Biochemist: Which surface of the target, a diguanylate cyclase from Enterobacterales, does this 70-residue minibinder cover?

The target sequence is: MKDNSACSSSALLFLDGDNFKYINDTWGHAAGELVLIEVAKRLAEFAGNRYQTYRLGGDEFAMVLYGVHSEYEVQRICAALSQLFNRPFELHNGQRITISLSIVFALT

The starting binder is: SVVIHVNPGNIEKLERRLDRLEKIIRKELEEAEREEAEEGIDHSGEIEFLRDILRLIKIMKEYLKRLRNQ

Structure prediction before any mutation:
Amino acid sequence: MKDNSACSSSALLFLDGDNFKYINDTWGHAAGELVLIEVAKRLAEFAGNRYQTYRLGGDEFAMVLYGVHSEYEVQRICAALSQLFNRPFELHNGQRITISLSIVFALT
Amino acid sequence: SVVIHVNPGNIEKLERRLDRLEKIIRKELEEAEREEAEEGIDHSGEIEFLRDILRLIKIMKEYLKRLRNQ
Repeated sequence: MKDNSACSSSALLFLDGDNFKYINDTWGHAAGELVLIEVAKRLAEFAGNRYQTYRLGGDEFAMVLYGVHSEYEVQRICAALSQLFNRPFELHNGQRITISLSIVFALT
Repeated sequence: SVVIHVNPGNIEKLERRLDRLEKIIRKELEEAEREEAEEGIDHSGEIEFLRDILRLIKIMKEYLKRLRNQ
């Protein structure tokens, strides 16, 4: 059983919205806020109790992955995160918005 | 779109994000340490976790510094 942090590889993921300014400009700041709330919600649900998510400011987020064993595993996690945002989110007026995220990571 | 890698064009941006994350983690660490010292609440697991994140940030910053110098 893995029981210490010294034996695990860790990764930091940095995530930011590609089109967040466009969403604000097109739909207004209230819609932009709802989009950010939805982004934060999806990231938190994905992370669960296993990973830790941090909001760095604006549309920028970070996620700490610990207990990862390879770059391939991190790439699979990033792909799964990206797929969460392929699902549009619906504004209160019925408008459907998709936000795309750019994810970069660094691995020890 | 998904970008999975560190490249020379993003080193400074990633360093700034690491600095912002470090500031958040240090603030959380200071609060956890204060609560343990002043209120007797056991935060030892959280403190260890936060210190591990700081070590990871330090390692990544050192790696990025070497990449910039290439």

Structural biologist: Its two helices lie across a largely hydrophobic face formed by the target's strands, including Leu12, Phe14, Tyr54 and Leu56, with acidic Asp16 and Glu60 alongside. All structures and binding outcomes here are computed predictions, not measurements. Each mutant is made from the running best and compared with it.

Biochemist: Does Ser44 to Glu, in the second helix, make this a better binder?

Structural biologist: No, predicted binding is about the same. Neither side chain keeps a steady contact with the target, so the added charge apparently has nothing to act on. Ser44 stays.

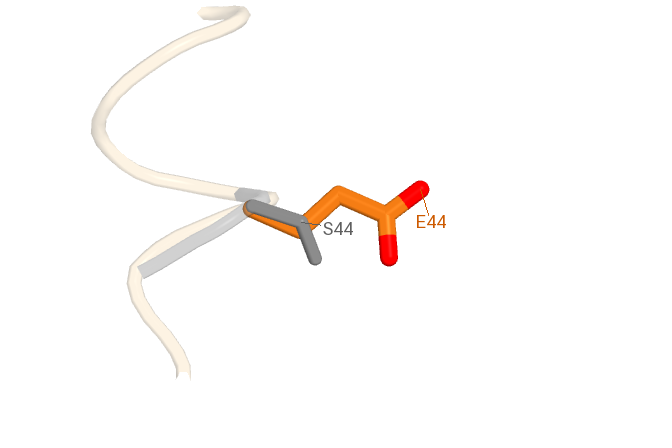
Ser44 to Glu, with the old side chain gray and the new one orange; target residues, blue in other close-ups, are too distant to appear. Dashes in these pictures mark polar contacts in a single prediction; the text counts only contacts that most of the models share.

Biochemist: Which way does Leu21 to Trp, in the first helix, shift affinity?

Structural biologist: Downward, by prediction, so Leu21 stays. It nestles among target Leu12, Tyr54, Leu56 and Ala62. The mutant cannot be placed reliably, but tryptophan is plausibly too bulky for that space.

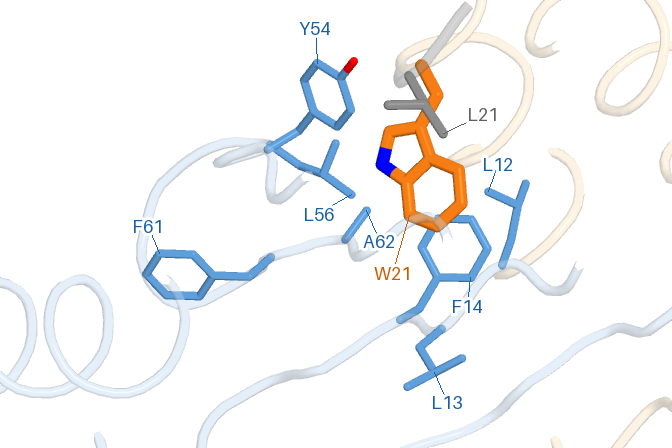
Leu21 to Trp, with target Leu12, Phe14, Tyr54, Leu56 and Ala62.

Biochemist: Would Ile25 to Arg, a turn further along, leave binding unaffected?

Structural biologist: No, binding is expected to drop. Ile25 rests against target Tyr54, while the mutant has no dependable bound arrangement. A long, charged side chain probably suits this hydrophobic contact poorly. Ile25 is kept.

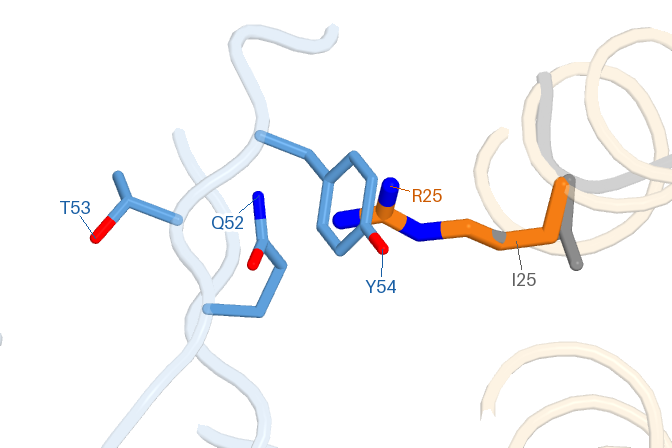
Ile25 to Arg, with target Gln52, Thr53 and Tyr54.

Biochemist: Would skipping His5 to Asn, in the N-terminal loop, mean missing a better binder?

Structural biologist: Yes, it is predicted to bind better and becomes the running best. His5 only grazes target Val104 and Phe105. Asn5 packs against both and hydrogen-bonds to the Phe105 backbone, including through its own backbone. The smaller residue may let the loop settle along that strand.

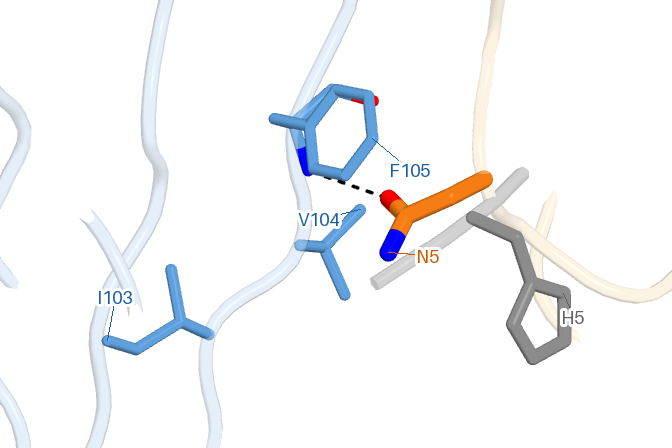
His5 to Asn, with target Ile103, Val104 and Phe105.

Biochemist: Does Arg17 to Lys, in the first helix, improve the binder?

Structural biologist: No, modelled binding is similar, so Arg17 stays. Lysine retains the salt bridges to target Asp16 and Glu60 and the contact with Phe14, which seems sufficient. It loses target Leu56, and binder Val6 leaves target Val104, at no evident cost.

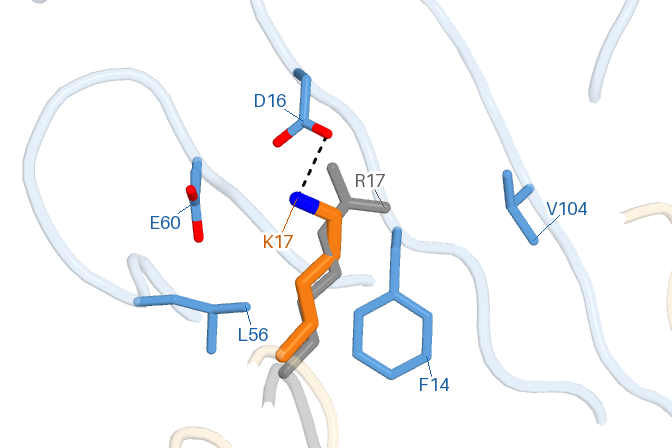
Arg17 to Lys, with target Phe14, Asp16, Leu56 and Glu60.

Biochemist: Predict how Leu14 to Ala, in the same helix, shifts affinity.

Structural biologist: Downward; computed affinity drops, and Leu14 stays. Leucine leans on target Phe14, which alanine appears too short to reach. The binder's loop also loosens: Asn5 and Val6 lose target Val104, and Asn5 loses a hydrogen bond to target Phe105.

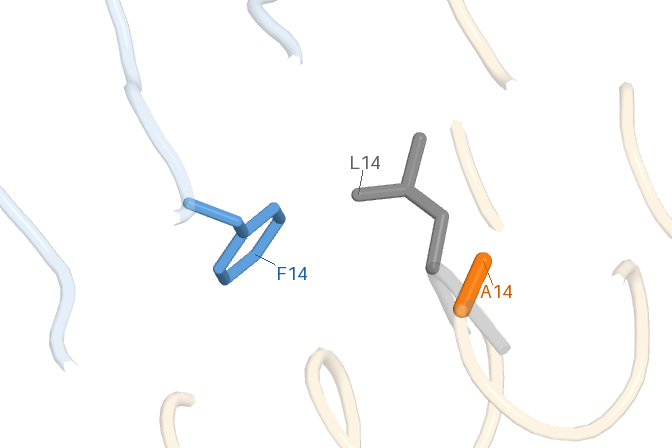
Leu14 to Ala, with target Phe14.

Biochemist: Is it true that binder Leu56 to Met, in the second helix, leaves binding unaffected?

Structural biologist: Yes, essentially, in the prediction, so leucine stays. Methionine keeps target Leu12 and trades Thr108 for Ser10. Binder Met60 picks up target Thr108, while binder Val6 loses target Val104. It looks like an even exchange.

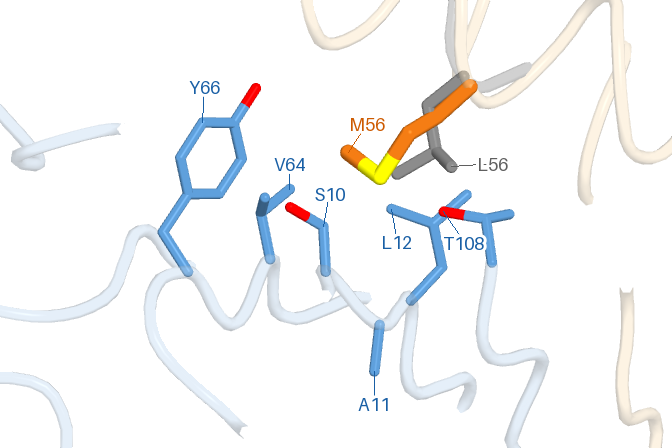
Leu56 to Met, with target Ser10, Leu12 and Thr108.

Biochemist: If I leave out Met60 to Phe, a turn along, do I miss a better binder?

Structural biologist: Yes, predicted binding improves, and this is the new running best. Phenylalanine retains target Leu12 and Ala106 and adds Leu107 and Thr108. Its broad ring probably covers this patch more fully, although binder Leu56 loses target Leu12 and binder Val6 loses target Val104.

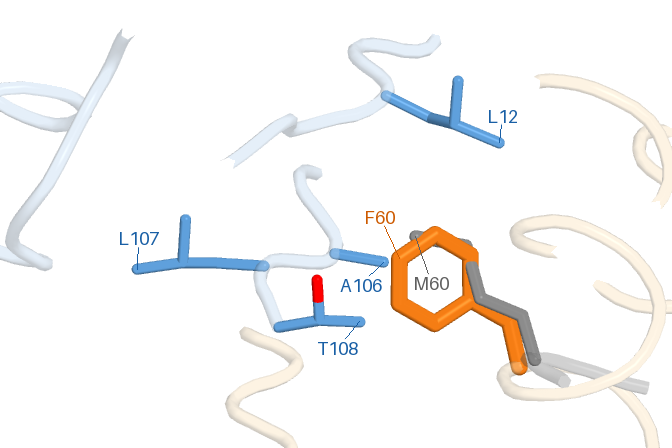
Met60 to Phe, with target Leu12, Ala106, Leu107 and Thr108.

Biochemist: Does Leu18 to Pro, in the first helix, make a better binder?

Structural biologist: No, a far worse one by prediction, so Leu18 stays. Both residues touch target Phe14, but proline lacks a backbone amide hydrogen and likely distorts the helix. Binder Leu14 loses Phe14, though Phe60 gains it, and binder Asn5 loses target Val104 and a hydrogen bond to Phe105.

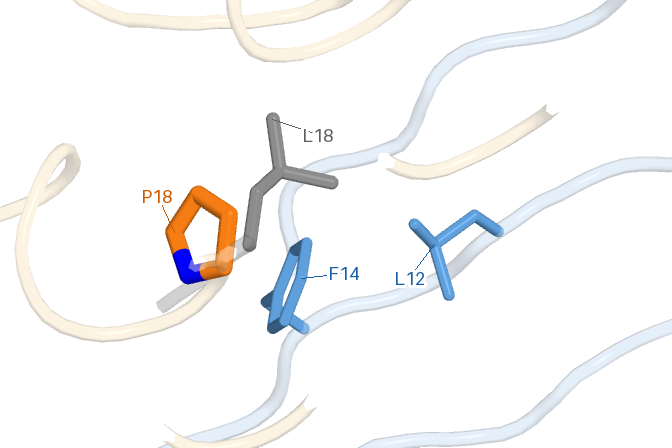
Leu18 to Pro, with target Leu12 and Phe14.

Biochemist: In which direction does Arg17 to Asn move affinity?

Structural biologist: Downward, as modelled, and Arg17 remains. Asparagine still meets target Phe14 and Leu56, but the salt bridges to Asp16 and Glu60 disappear. Binder Lys13 reaches both acids and pairs with Glu60, apparently without making up the loss. Binder Ile24 and Phe60 also lose target Leu56 and Leu107, respectively. Since lysine is tolerated at position 17, a long, positive side chain seems to matter.

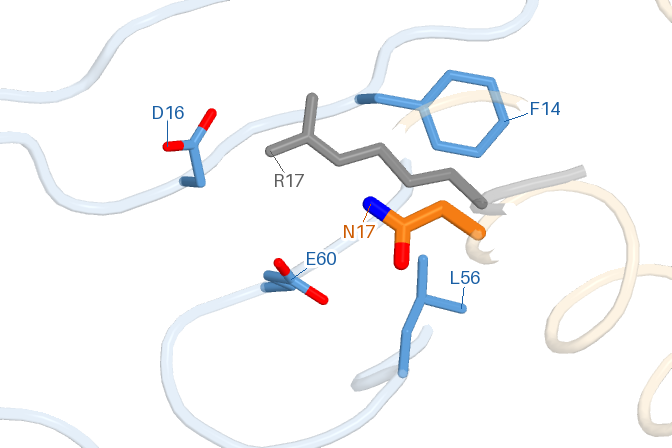
Arg17 to Asn, with target Phe14, Asp16, Leu56 and Glu60.

Biochemist: On the present running best, would Leu56 to Met leave binding unaffected?

Structural biologist: No, binding is predicted to rise, and the replacement is carried forward. With Phe60 present, leucine contacts only target Ser10, whereas methionine reaches Ser9, Ser10, Leu12 and Thr108. The same replacement is neutral beside Met60, so methionine's flexibility may help specifically in fitting around the ring.

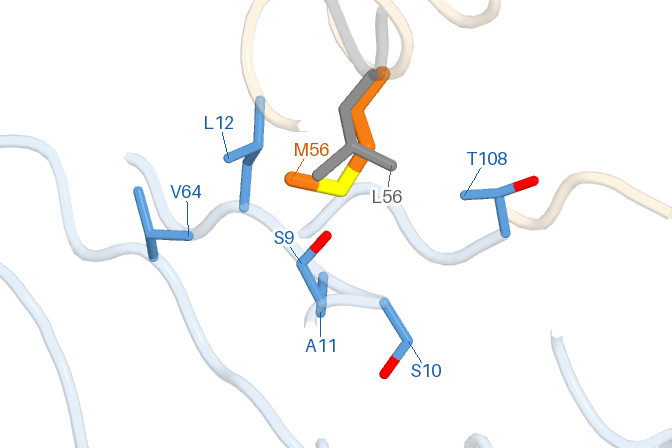
Leu56 to Met, with target Ser9, Ser10, Leu12 and Thr108.

Biochemist: Would passing over Val3 to Ser, in the N-terminal loop, cost me a better binder?

Structural biologist: No, predicted binding declines, so Val3 stays. Both residues make a backbone hydrogen bond with target Leu107, but serine swaps valine's packing against target Glu71 for a hydrogen bond. Competition from water may make that a poor trade, and valine also favors an extended backbone.

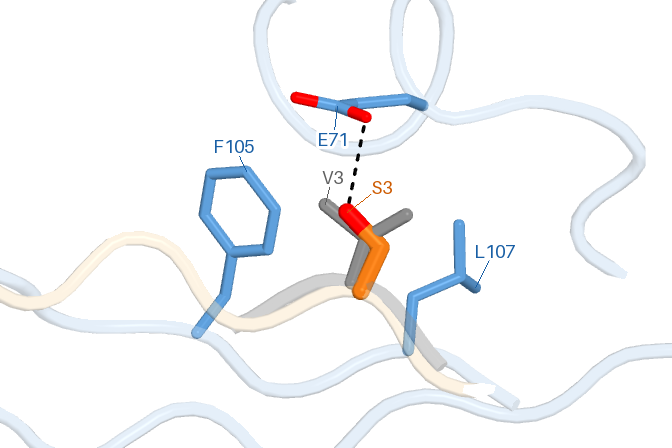
Val3 to Ser, with target Glu71, Phe105 and Leu107.

Biochemist: Does Arg20 to Lys, in the first helix, make it bind better?

Structural biologist: No, computed binding is about level, so Arg20 stays. Either residue forms the salt bridge with target Glu60, and lysine's added contact with target Leu56 brings no clear benefit.

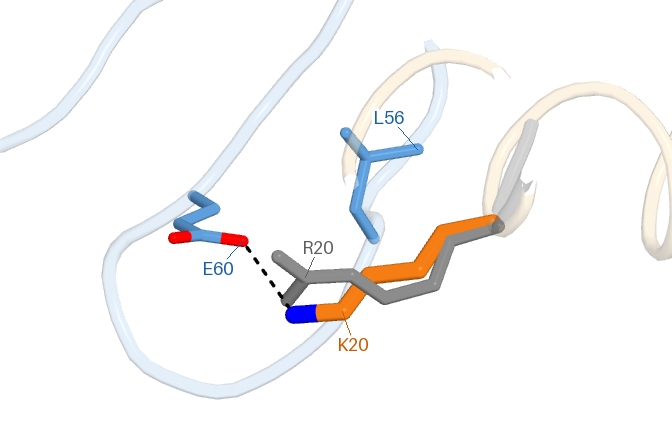
Arg20 to Lys, with target Leu56 and Glu60.

Biochemist: Which way does Phe60 to Tyr shift affinity?

Structural biologist: Neither way; expected affinity is essentially unchanged, and Phe60 stays. Tyrosine keeps the same packing partners and adds hydrogen bonds to target Thr108 and the backbones of Ala106 and Thr108, while binder Met56 loses Thr108. The new bonds may merely repay the cost of stripping water from the hydroxyl.

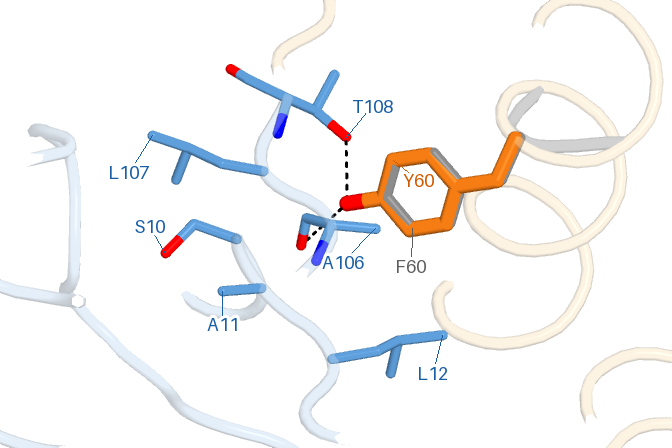
Phe60 to Tyr, with target Leu12, Ala106, Leu107 and Thr108.

Biochemist: Would Leu14 to Tyr leave binding as it is?

Structural biologist: No, predicted binding falls, so Leu14 is retained. Both residues contact target Phe14 and Val104, so the contacts don't explain it. With alanine also worse, the site may prefer leucine's size and shape.

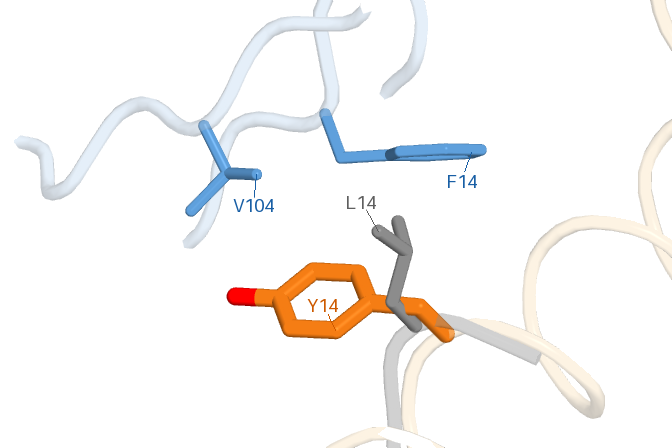
Leu14 to Tyr, with target Phe14 and Val104.

Biochemist: Would omitting Ile4 to Met, in the N-terminal loop, mean missing a better binder?

Structural biologist: Yes, it is modelled to bind better and becomes the running best. Both side chains rest on target Ala106, and the gains lie elsewhere: binder Asn5 hydrogen-bonds to the backbone of target Ile103, and binder Met56 reaches target Ala11. The unbranched side chain perhaps lets the loop seat more closely.

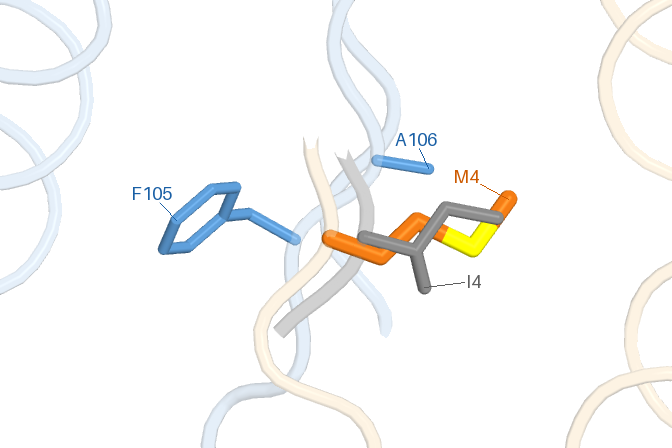
Ile4 to Met, with target Phe105 and Ala106.

Biochemist: Which design is best overall?

Structural biologist: The one combining Ile4 to Met, His5 to Asn, Leu56 to Met and Met60 to Phe. It is predicted to bind far better than the start, with a confidently modelled interface.

Its sequence is: SVVMNVNPGNIEKLERRLDRLEKIIRKELEEAEREEAEEGIDHSGEIEFLRDILRMIKIFKEYLKRLRNQ

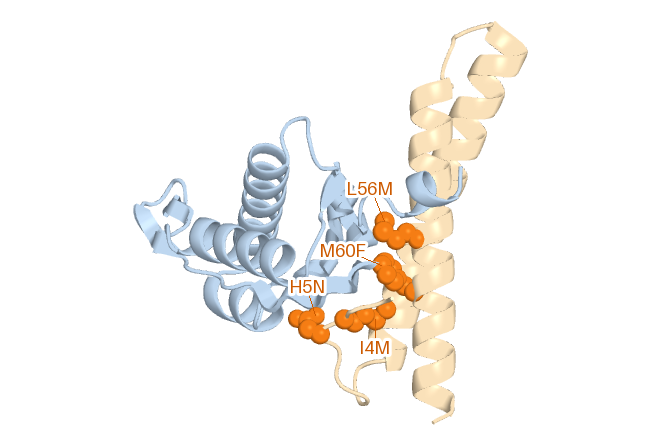
The final complex, with the target pale blue, the binder pale orange and side chains that differ from the start as orange spheres.

Biochemist: So what does this target want from a binder?

Structural biologist: In the first helix, the predictions favor medium-sized aliphatic residues at binder positions 14, 18, 21 and 25, covering the patch around target Phe14 and Tyr54. Arginine or lysine at 17 and 20 pairs with the target's acidic residues. In the loop, they favor Val3, Met4 and Asn5, with backbone hydrogen bonds along the target strand from Ile103 to Leu107. In the second helix, they favor an aromatic ring at 60 together with methionine at 56, over target Leu12.

They argue against shrinking 14 to alanine, large aromatics at 14 or 21, arginine at 25, a short neutral residue at 17, serine at 3 and, above all, proline at 18.